# Nanobody variants against a Microvirga DUF6894 domain-containing protein

Target sequence: MPRYYIDVRSHFGRKEDVDGVELPDVATAKTEALRLGENLLEGCAGLSPDYSSQIVIEIVDEELRPVLAIPYAEITKQSQPVS

Starting nanobody, numbered sequentially rather than by an antibody scheme: QVQLQESGGGLVEAGGSLRLSCLGSGLISGFNEMGWFRQAPGKEREFVASINVKYGSTNYADSVKGRFTISRDNAKNTVYLQMSSLKPEDTAVYYCAGEDSRFNSVWGQGTQVTVSS

Backbone model:
Amino acid sequence: MPRYYIDVRSHFGRKEDVDGVELPDVATAKTEALRLGENLLEGCAGLSPDYSSQIVIEIVDEELRPVLAIPYAEITKQSQPVS
Amino acid sequence: QVQLQESGGGLVEAGGSLRLSCLGSGLISGFNEMGWFRQAPGKEREFVASINVKYGSTNYADSVKGRFTISRDNAKNTVYLQMSSLKPEDTAVYYCAGEDSRFNSVWGQGTQVTVSS
């Protein structure tokens, strides 16, 4: 399976995914990134709104190429469960 | 479920030093990041410092760079915040936090730090 790296900007600052995760395709990686985004939003609940609004998730492939970026606005649109 | 417990807070004069400790109820190696946040009276909680549990890389808020040092001791299952050159504006409740590989956050109860002029 391809390996994807899910880098984030969170309330802990910018964090690179060093280990990555094996996922079958980019669509699956996006779904996983959106679920991680929901956890980030929950973790920011007691903090300044500036921390949640700065959340960005970047998906990088095995060749270290960015393949998708998911900004705060997109995470909030997908806050409900997606099957 | 790992719980976090802070200690080491107290009253200190400006220019002084204090070391905060954050002890996990289970292995802190289950977190990817651990760090410290603080909340001053009348302000929102803000980031102070973080450390990558596996690789040891650190990040600091601009307001504390050069004065505060985050570290960890795997043998003691503890993360530390060494605070030096303390200022009255550092007065706050300090919270330890951890973030796992799914970005779930775990928060401690907080420890009060008061810096007198």

All structures and effects on binding described here came from computational prediction, not from laboratory measurement.

## The CDR loops and the target's Leu36–Leu40 surface

The first variant, with binder asparagine 32 to tyrosine, tyrosine 55 to tryptophan and glycine 98 to leucine, was predicted to associate about as readily as the starting design. Tyr55 in CDR2 had rested against target Val18, whereas Trp55 held no stable contact. Tyr32 in CDR1 lost the asparagine's faint contact with target Lys15, and Leu98 in CDR3 only grazed target Phe12, as the glycine had. Elsewhere, binder Ser50 gained packing on target Phe12 and binder Glu99 a hydrogen bond to target Ser10, perhaps offsetting the losses. The starting design remained the baseline.

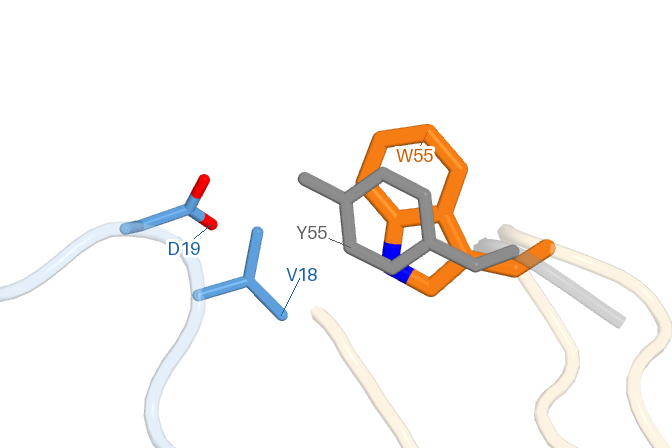
Tyrosine 55 to tryptophan near target Val18 and Asp19, with the old side chain in gray, the new one in orange and target residues in blue. Throughout, dashed lines are the polar contacts of just the one model drawn; the discussion ignores those that don't recur across predictions.

For binder serine 50 to arginine with phenylalanine 103 to arginine, the bottom line was poorer predicted binding. Phe103 in CDR3 had lain against target Val8, Leu36 and Leu40, while Ser50 in CDR2 had brushed target Phe12. The variant could not be placed reliably, so its contacts were unknown. A charged group would plausibly be costly on that hydrophobic surface, although crowding at position 50 could also have contributed. Neither mutation was kept.

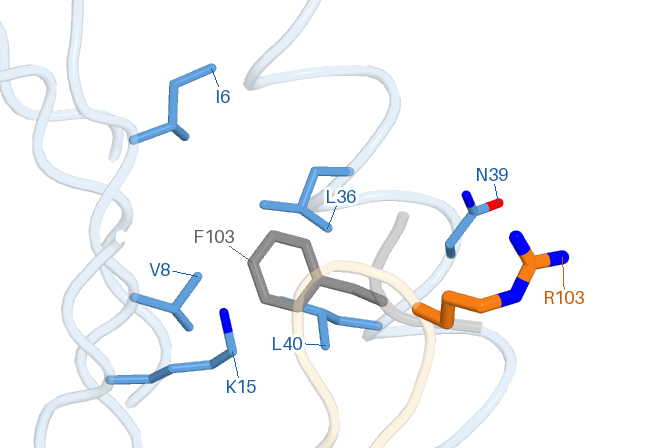
Phenylalanine 103 to arginine, with target Val8, Leu36 and Leu40.

Binder asparagine 32 to aspartate with phenylalanine 103 to tryptophan likely favored complex formation, according to the prediction. Asp32 turned a marginal contact with target Lys15 into packing and a salt bridge. Trp103 kept target Val8, Leu36 and Leu40, and its larger ring also reached Ile6, Gly37 and Ile57. Charge pairing and fuller hydrophobic coverage were both reasonable explanations, and this variant did not separate them.

Elsewhere, hydrogen bonds formed between the backbones of binder Arg45 and target Ser48, and between binder Glu99 and target Ser10. Binder Phe47 lost its backbone hydrogen bond to target Tyr51, and binder Trp107 left target Leu47. This variant became the baseline.

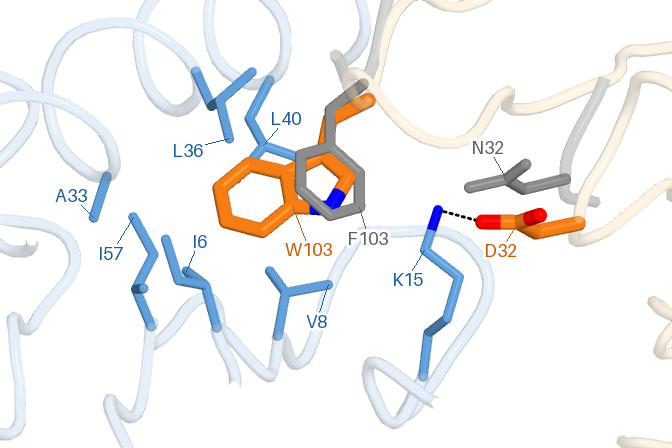
Phenylalanine 103 to tryptophan and asparagine 32 to aspartate, with target Ile6, Val8, Lys15, Leu36, Leu40 and Ile57.

With lysine 54 to aspartate and tryptophan 103 to glutamate, the binder was expected to bind far less tightly. Lys54 in CDR2 had made no lasting contact, so suspicion fell on position 103, where a carboxylate replaced a ring lying among the target's aliphatic side chains. No dependable complex emerged to check that inference, and the baseline stood.

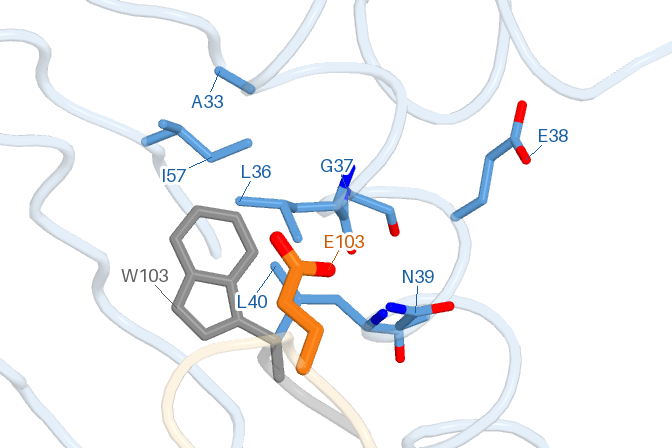
Tryptophan 103 to glutamate, overlaid on the earlier design's pose, with target Leu36, Gly37, Leu40 and Ile57.

## Around target Phe12, Lys15 and Asn39

Binder glutamate 33 to histidine with glutamate 99 to aspartate was flagged as possibly neutral for predicted affinity. His33 in CDR1 kept the glutamate's contact with target Phe12 and added Lys15. The shorter Asp99 in CDR3 lost the hydrogen bond to target Ser10, but retained the Phe12 contact and the Lys15 salt bridge. Both Asp99 and binder Trp103 now packed against that lysine. Gains and losses appeared to cancel, and the baseline was unchanged.

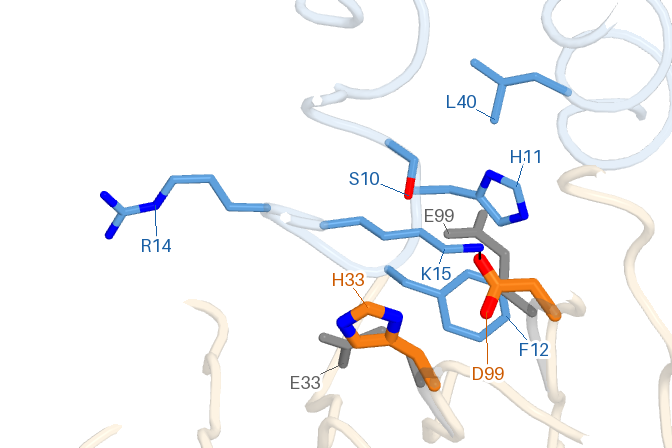
Glutamate 99 to aspartate and glutamate 33 to histidine, with target Ser10, Phe12 and Lys15.

The variant carrying binder serine 50 to methionine and tryptophan 103 to valine was predicted to associate far less readily than the baseline. Ser50 had hydrogen-bonded to the backbone of target Phe12, a role methionine is poorly suited to. Valine is hydrophobic, but was probably too small to span the surface that Trp103 had covered. The binding geometry was unresolved, and the variant was dropped.

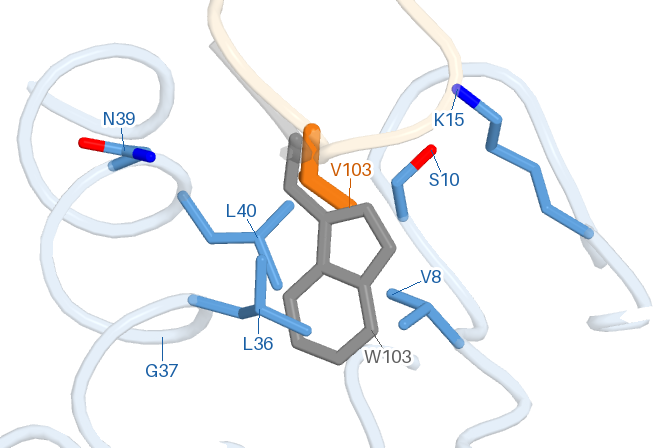
Tryptophan 103 to valine, with target Val8, Leu36 and Leu40.

The computed verdict on binder tryptophan 103 to glutamate with asparagine 104 to proline was much poorer binding. Asn104 in CDR3 had packed against target Asn39 and hydrogen-bonded to it. Proline removed that amide and restricted the backbone, while glutamate again put charge at a hydrophobic position. Either could explain why no convincing complex was found, and neither was retained.

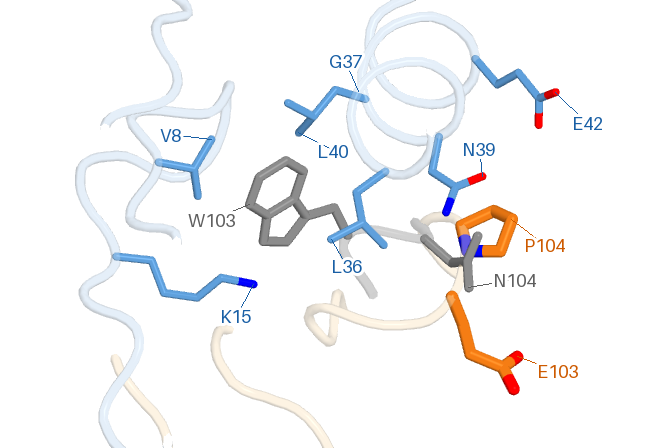
Tryptophan 103 to glutamate and asparagine 104 to proline, overlaid on the earlier design's pose, with target Leu36, Asn39 and Leu40.

Binder aspartate 32 to proline with asparagine 59 to methionine was predicted to strongly disfavor complex formation. Proline could not replace the salt bridge from Asp32 to target Lys15 and may have distorted CDR1. Asn59 in CDR2 had only skimmed target Phe12 and Gly13, but without a trustworthy structure its part could not be dismissed. The baseline held.

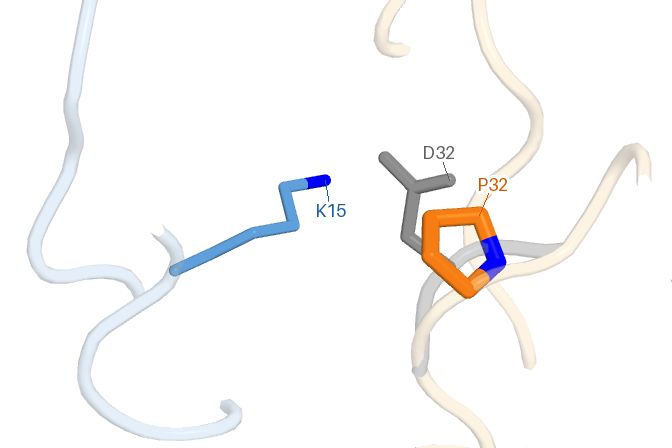
Aspartate 32 to proline, overlaid on the earlier design's pose, beside target Lys15.

With tryptophan 103 to phenylalanine and serine 105 to proline, the binder was expected to bind much less tightly. Ser105 in CDR3 had hydrogen-bonded to target His11. Phe103 had been compatible with a defined interface in the starting design, yet this variant had none, suggesting that proline's rigidity or the missing hydroxyl compounded the smaller ring. Both mutations were discarded.

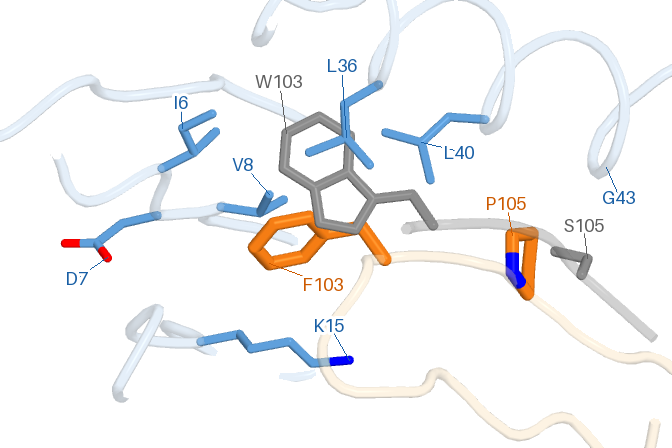
Tryptophan 103 to phenylalanine and serine 105 to proline, with target Val8, Leu36, Leu40 and Gly43.

Binder glycine 35 to isoleucine, aspartate 100 to glutamine and arginine 102 to asparagine together raised a flag for a large loss of predicted affinity. In CDR3, Asp100 and Arg102 had made backbone hydrogen bonds to target Lys15 and Asn39, respectively. Arg102 had also leaned on target Leu36, close to the like charge of target Arg35. Any relief of that repulsion was apparently outweighed, perhaps by lost packing or by bulk at CDR1 position 35, where glycine had just reached target Phe12. The variant's placement was uncertain, and it was set aside.

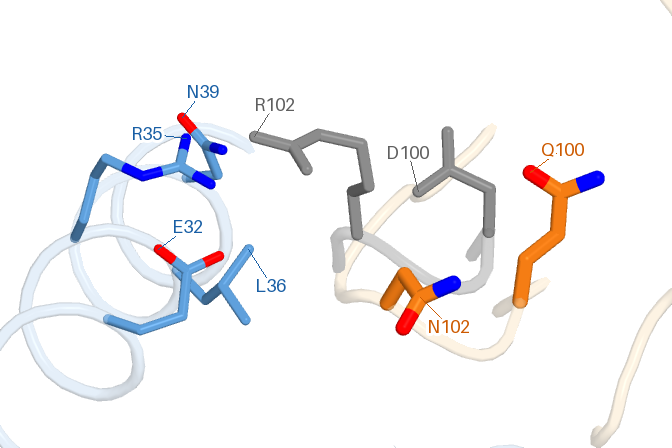
Arginine 102 to asparagine and aspartate 100 to glutamine, with target Glu32, Arg35, Leu36 and Asn39.

The variant with binder aspartate 32 to leucine and serine 50 to tyrosine was modelled as associating less readily than the baseline. Leucine offered no charge to pair with target Lys15, and tyrosine was probably too large to sit where serine had bonded to the target's Phe12 backbone. No reliable structure distinguished these explanations, and the pair was not kept.

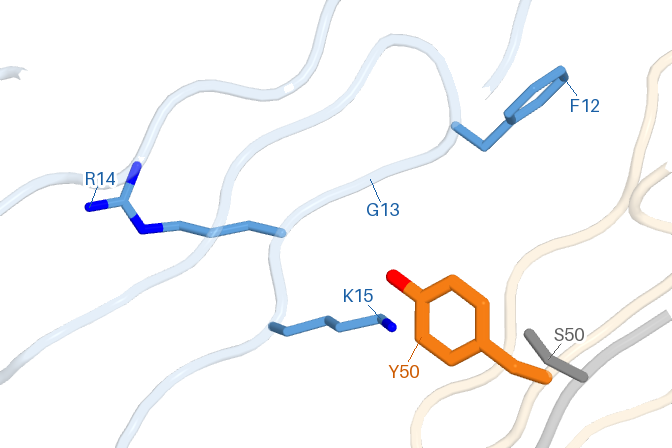
Serine 50 to tyrosine, with target Phe12, Gly13, Arg14 and Lys15.

For binder glutamate 33 to histidine with asparagine 104 to glutamine, the net result was improved predicted binding. His33 again touched target Lys15 as well as Phe12. Gln104 stayed against target Asn39 but lost the hydrogen bond, while binder Arg45 and Arg102 stopped packing on target Leu47 and Leu36, respectively. These contacts did not readily explain the gain, and His33 had earlier been part of a neutral pair, so neither mutation could be credited alone. Both entered the baseline.

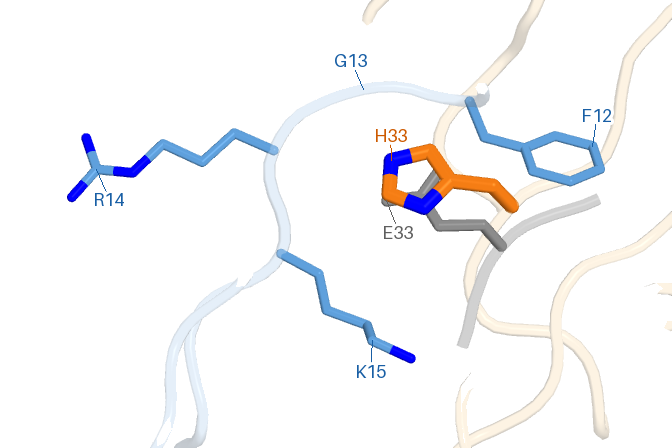
Glutamate 33 to histidine, with target Phe12, Gly13, Arg14 and Lys15.

## CDR3 and its neighbors near target His11 and Phe12

Binder glutamate 99 to aspartate with serine 105 to histidine was computed to disfavor complex formation by a wide margin. Glu99 had hydrogen-bonded to target Ser10, packed on Phe12 and paired with Lys15, while binder Ser105 had bonded to target His11. Shortening one side chain and enlarging the other may have disturbed that polar network, though no credible pose was available to show it. The baseline stayed in place.

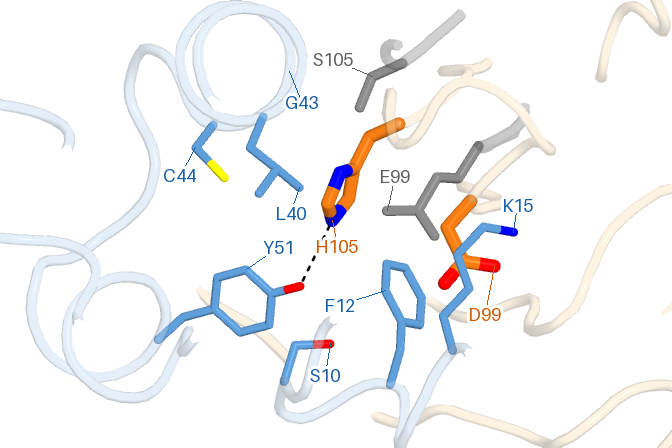
Glutamate 99 to aspartate and serine 105 to histidine, with target Ser10, Phe12, Lys15 and Tyr51.

With glycine 30 to isoleucine, glutamate 99 to aspartate and serine 105 to histidine, the binder was expected to bind far more tightly. His105 exchanged serine's hydrogen bond to target His11 for packing against the aromatic Phe12 and Tyr51. Asp99 stayed on target Phe12 and made a backbone hydrogen bond to Lys15, giving up the salt bridge and the Ser10 bond. Binder His33 shifted from target Lys15 to Gly13 and Arg14, and binder Phe37 from target His11 and Leu47 to Tyr51.

Only Ile30 in CDR1 distinguished this variant from the preceding one, so it was decisive in this background. Yet, like the glycine, it had no persistent target contact. An indirect effect on loop shape was possible, but the contacts left its role unexplained. All three mutations were carried forward.

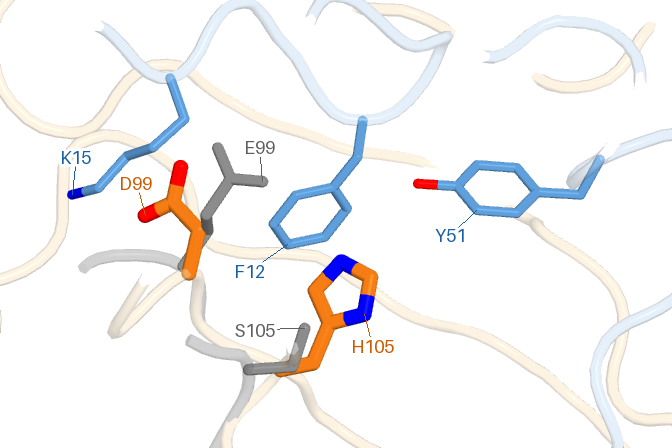
Glutamate 99 to aspartate and serine 105 to histidine, with the old binder overlaid on the new pose beside target Phe12, Lys15 and Tyr51.

Reverting binder tryptophan 103 to phenylalanine and histidine 105 to serine drew a flag for a steep drop in predicted affinity. Trp103 had covered target Val8, Leu36, Asn39 and Leu40, and His105 had met target Phe12 and Tyr51. Shrinking both presumably weakened packing at both patches, and no well-defined complex remained. The reversions were rejected.

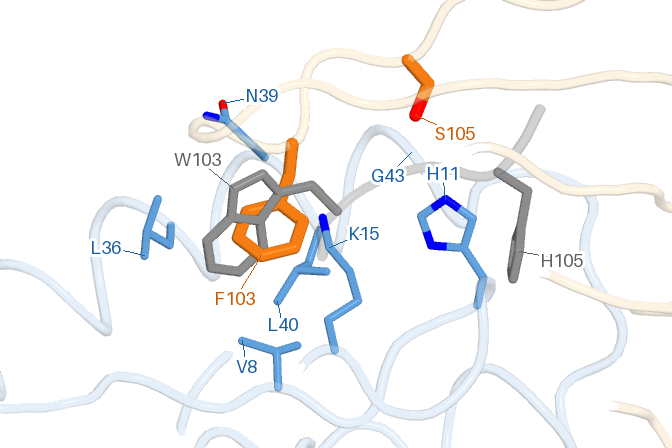
Tryptophan 103 to phenylalanine and histidine 105 to serine, with target Val8, His11, Leu36, Asn39 and Leu40.

The variant with binder glycine 35 to valine, serine 50 to aspartate and serine 101 to leucine was predicted to associate much less readily than the baseline. Ser50 had packed on target Phe12 and hydrogen-bonded to the His11 and Phe12 backbone. Binder Gly35 had lightly touched target Phe12, and Ser101 in CDR3 had grazed target Lys15. Added charge or bulk beside Phe12 was a plausible cause, but the pose was too uncertain to tell, and the baseline was retained.

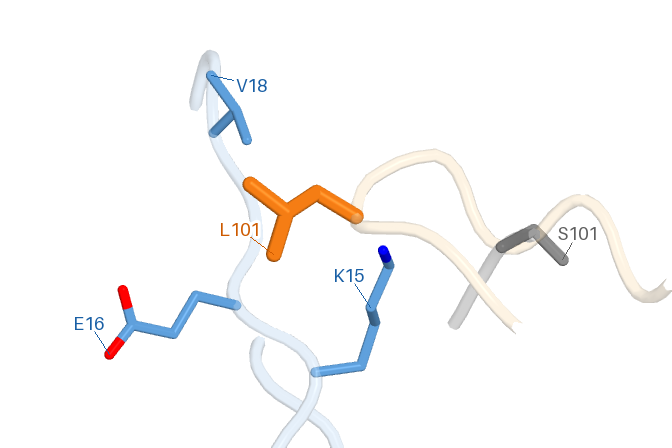
Serine 101 to leucine, overlaid on the earlier design's pose, with target Lys15, Glu16 and Val18.

## The interface as a whole

The best design carried Ile30, Asp32, His33, Asp99, Trp103, Gln104 and His105. It had a confidently modelled interface and was predicted to bind far better than the start.

Final sequence: QVQLQESGGGLVEAGGSLRLSCLGSGLISIFDHMGWFRQAPGKEREFVASINVKYGSTNYADSVKGRFTISRDNAKNTVYLQMSSLKPEDTAVYYCAGDDSRWQHVWGQGTQVTVSS

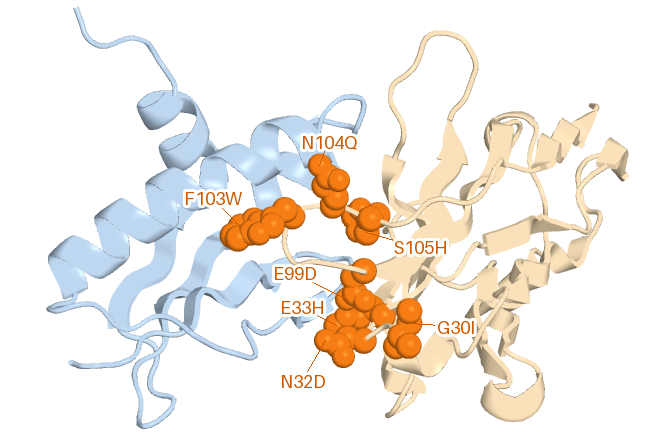
The whole final complex, with the target in pale blue, the binder in pale orange and side chains that differ from the start as orange spheres.

The predictions favored a large aromatic at binder position 103, with tryptophan covering target Val8, Leu36 and Leu40, and an acid at position 32 to pair with target Lys15. They favored surrounding target Phe12 with binder rings (His33, Phe37, Phe47 and His105) and compact residues (Ser50, Ala97 and Asp99), although the Asp99 and His105 pair succeeded only alongside Ile30. Binder Arg102 supplied a salt bridge to target Asp17, and framework Glu44, Arg45 and Trp107 held the target's Gly46–Ser48 loop.

Mutations always came in groups, so the cautions remained inferences. The predictions favored avoiding charged or smaller residues at binder position 103, larger ones at 35 and 50, and proline at 32, 104 or 105.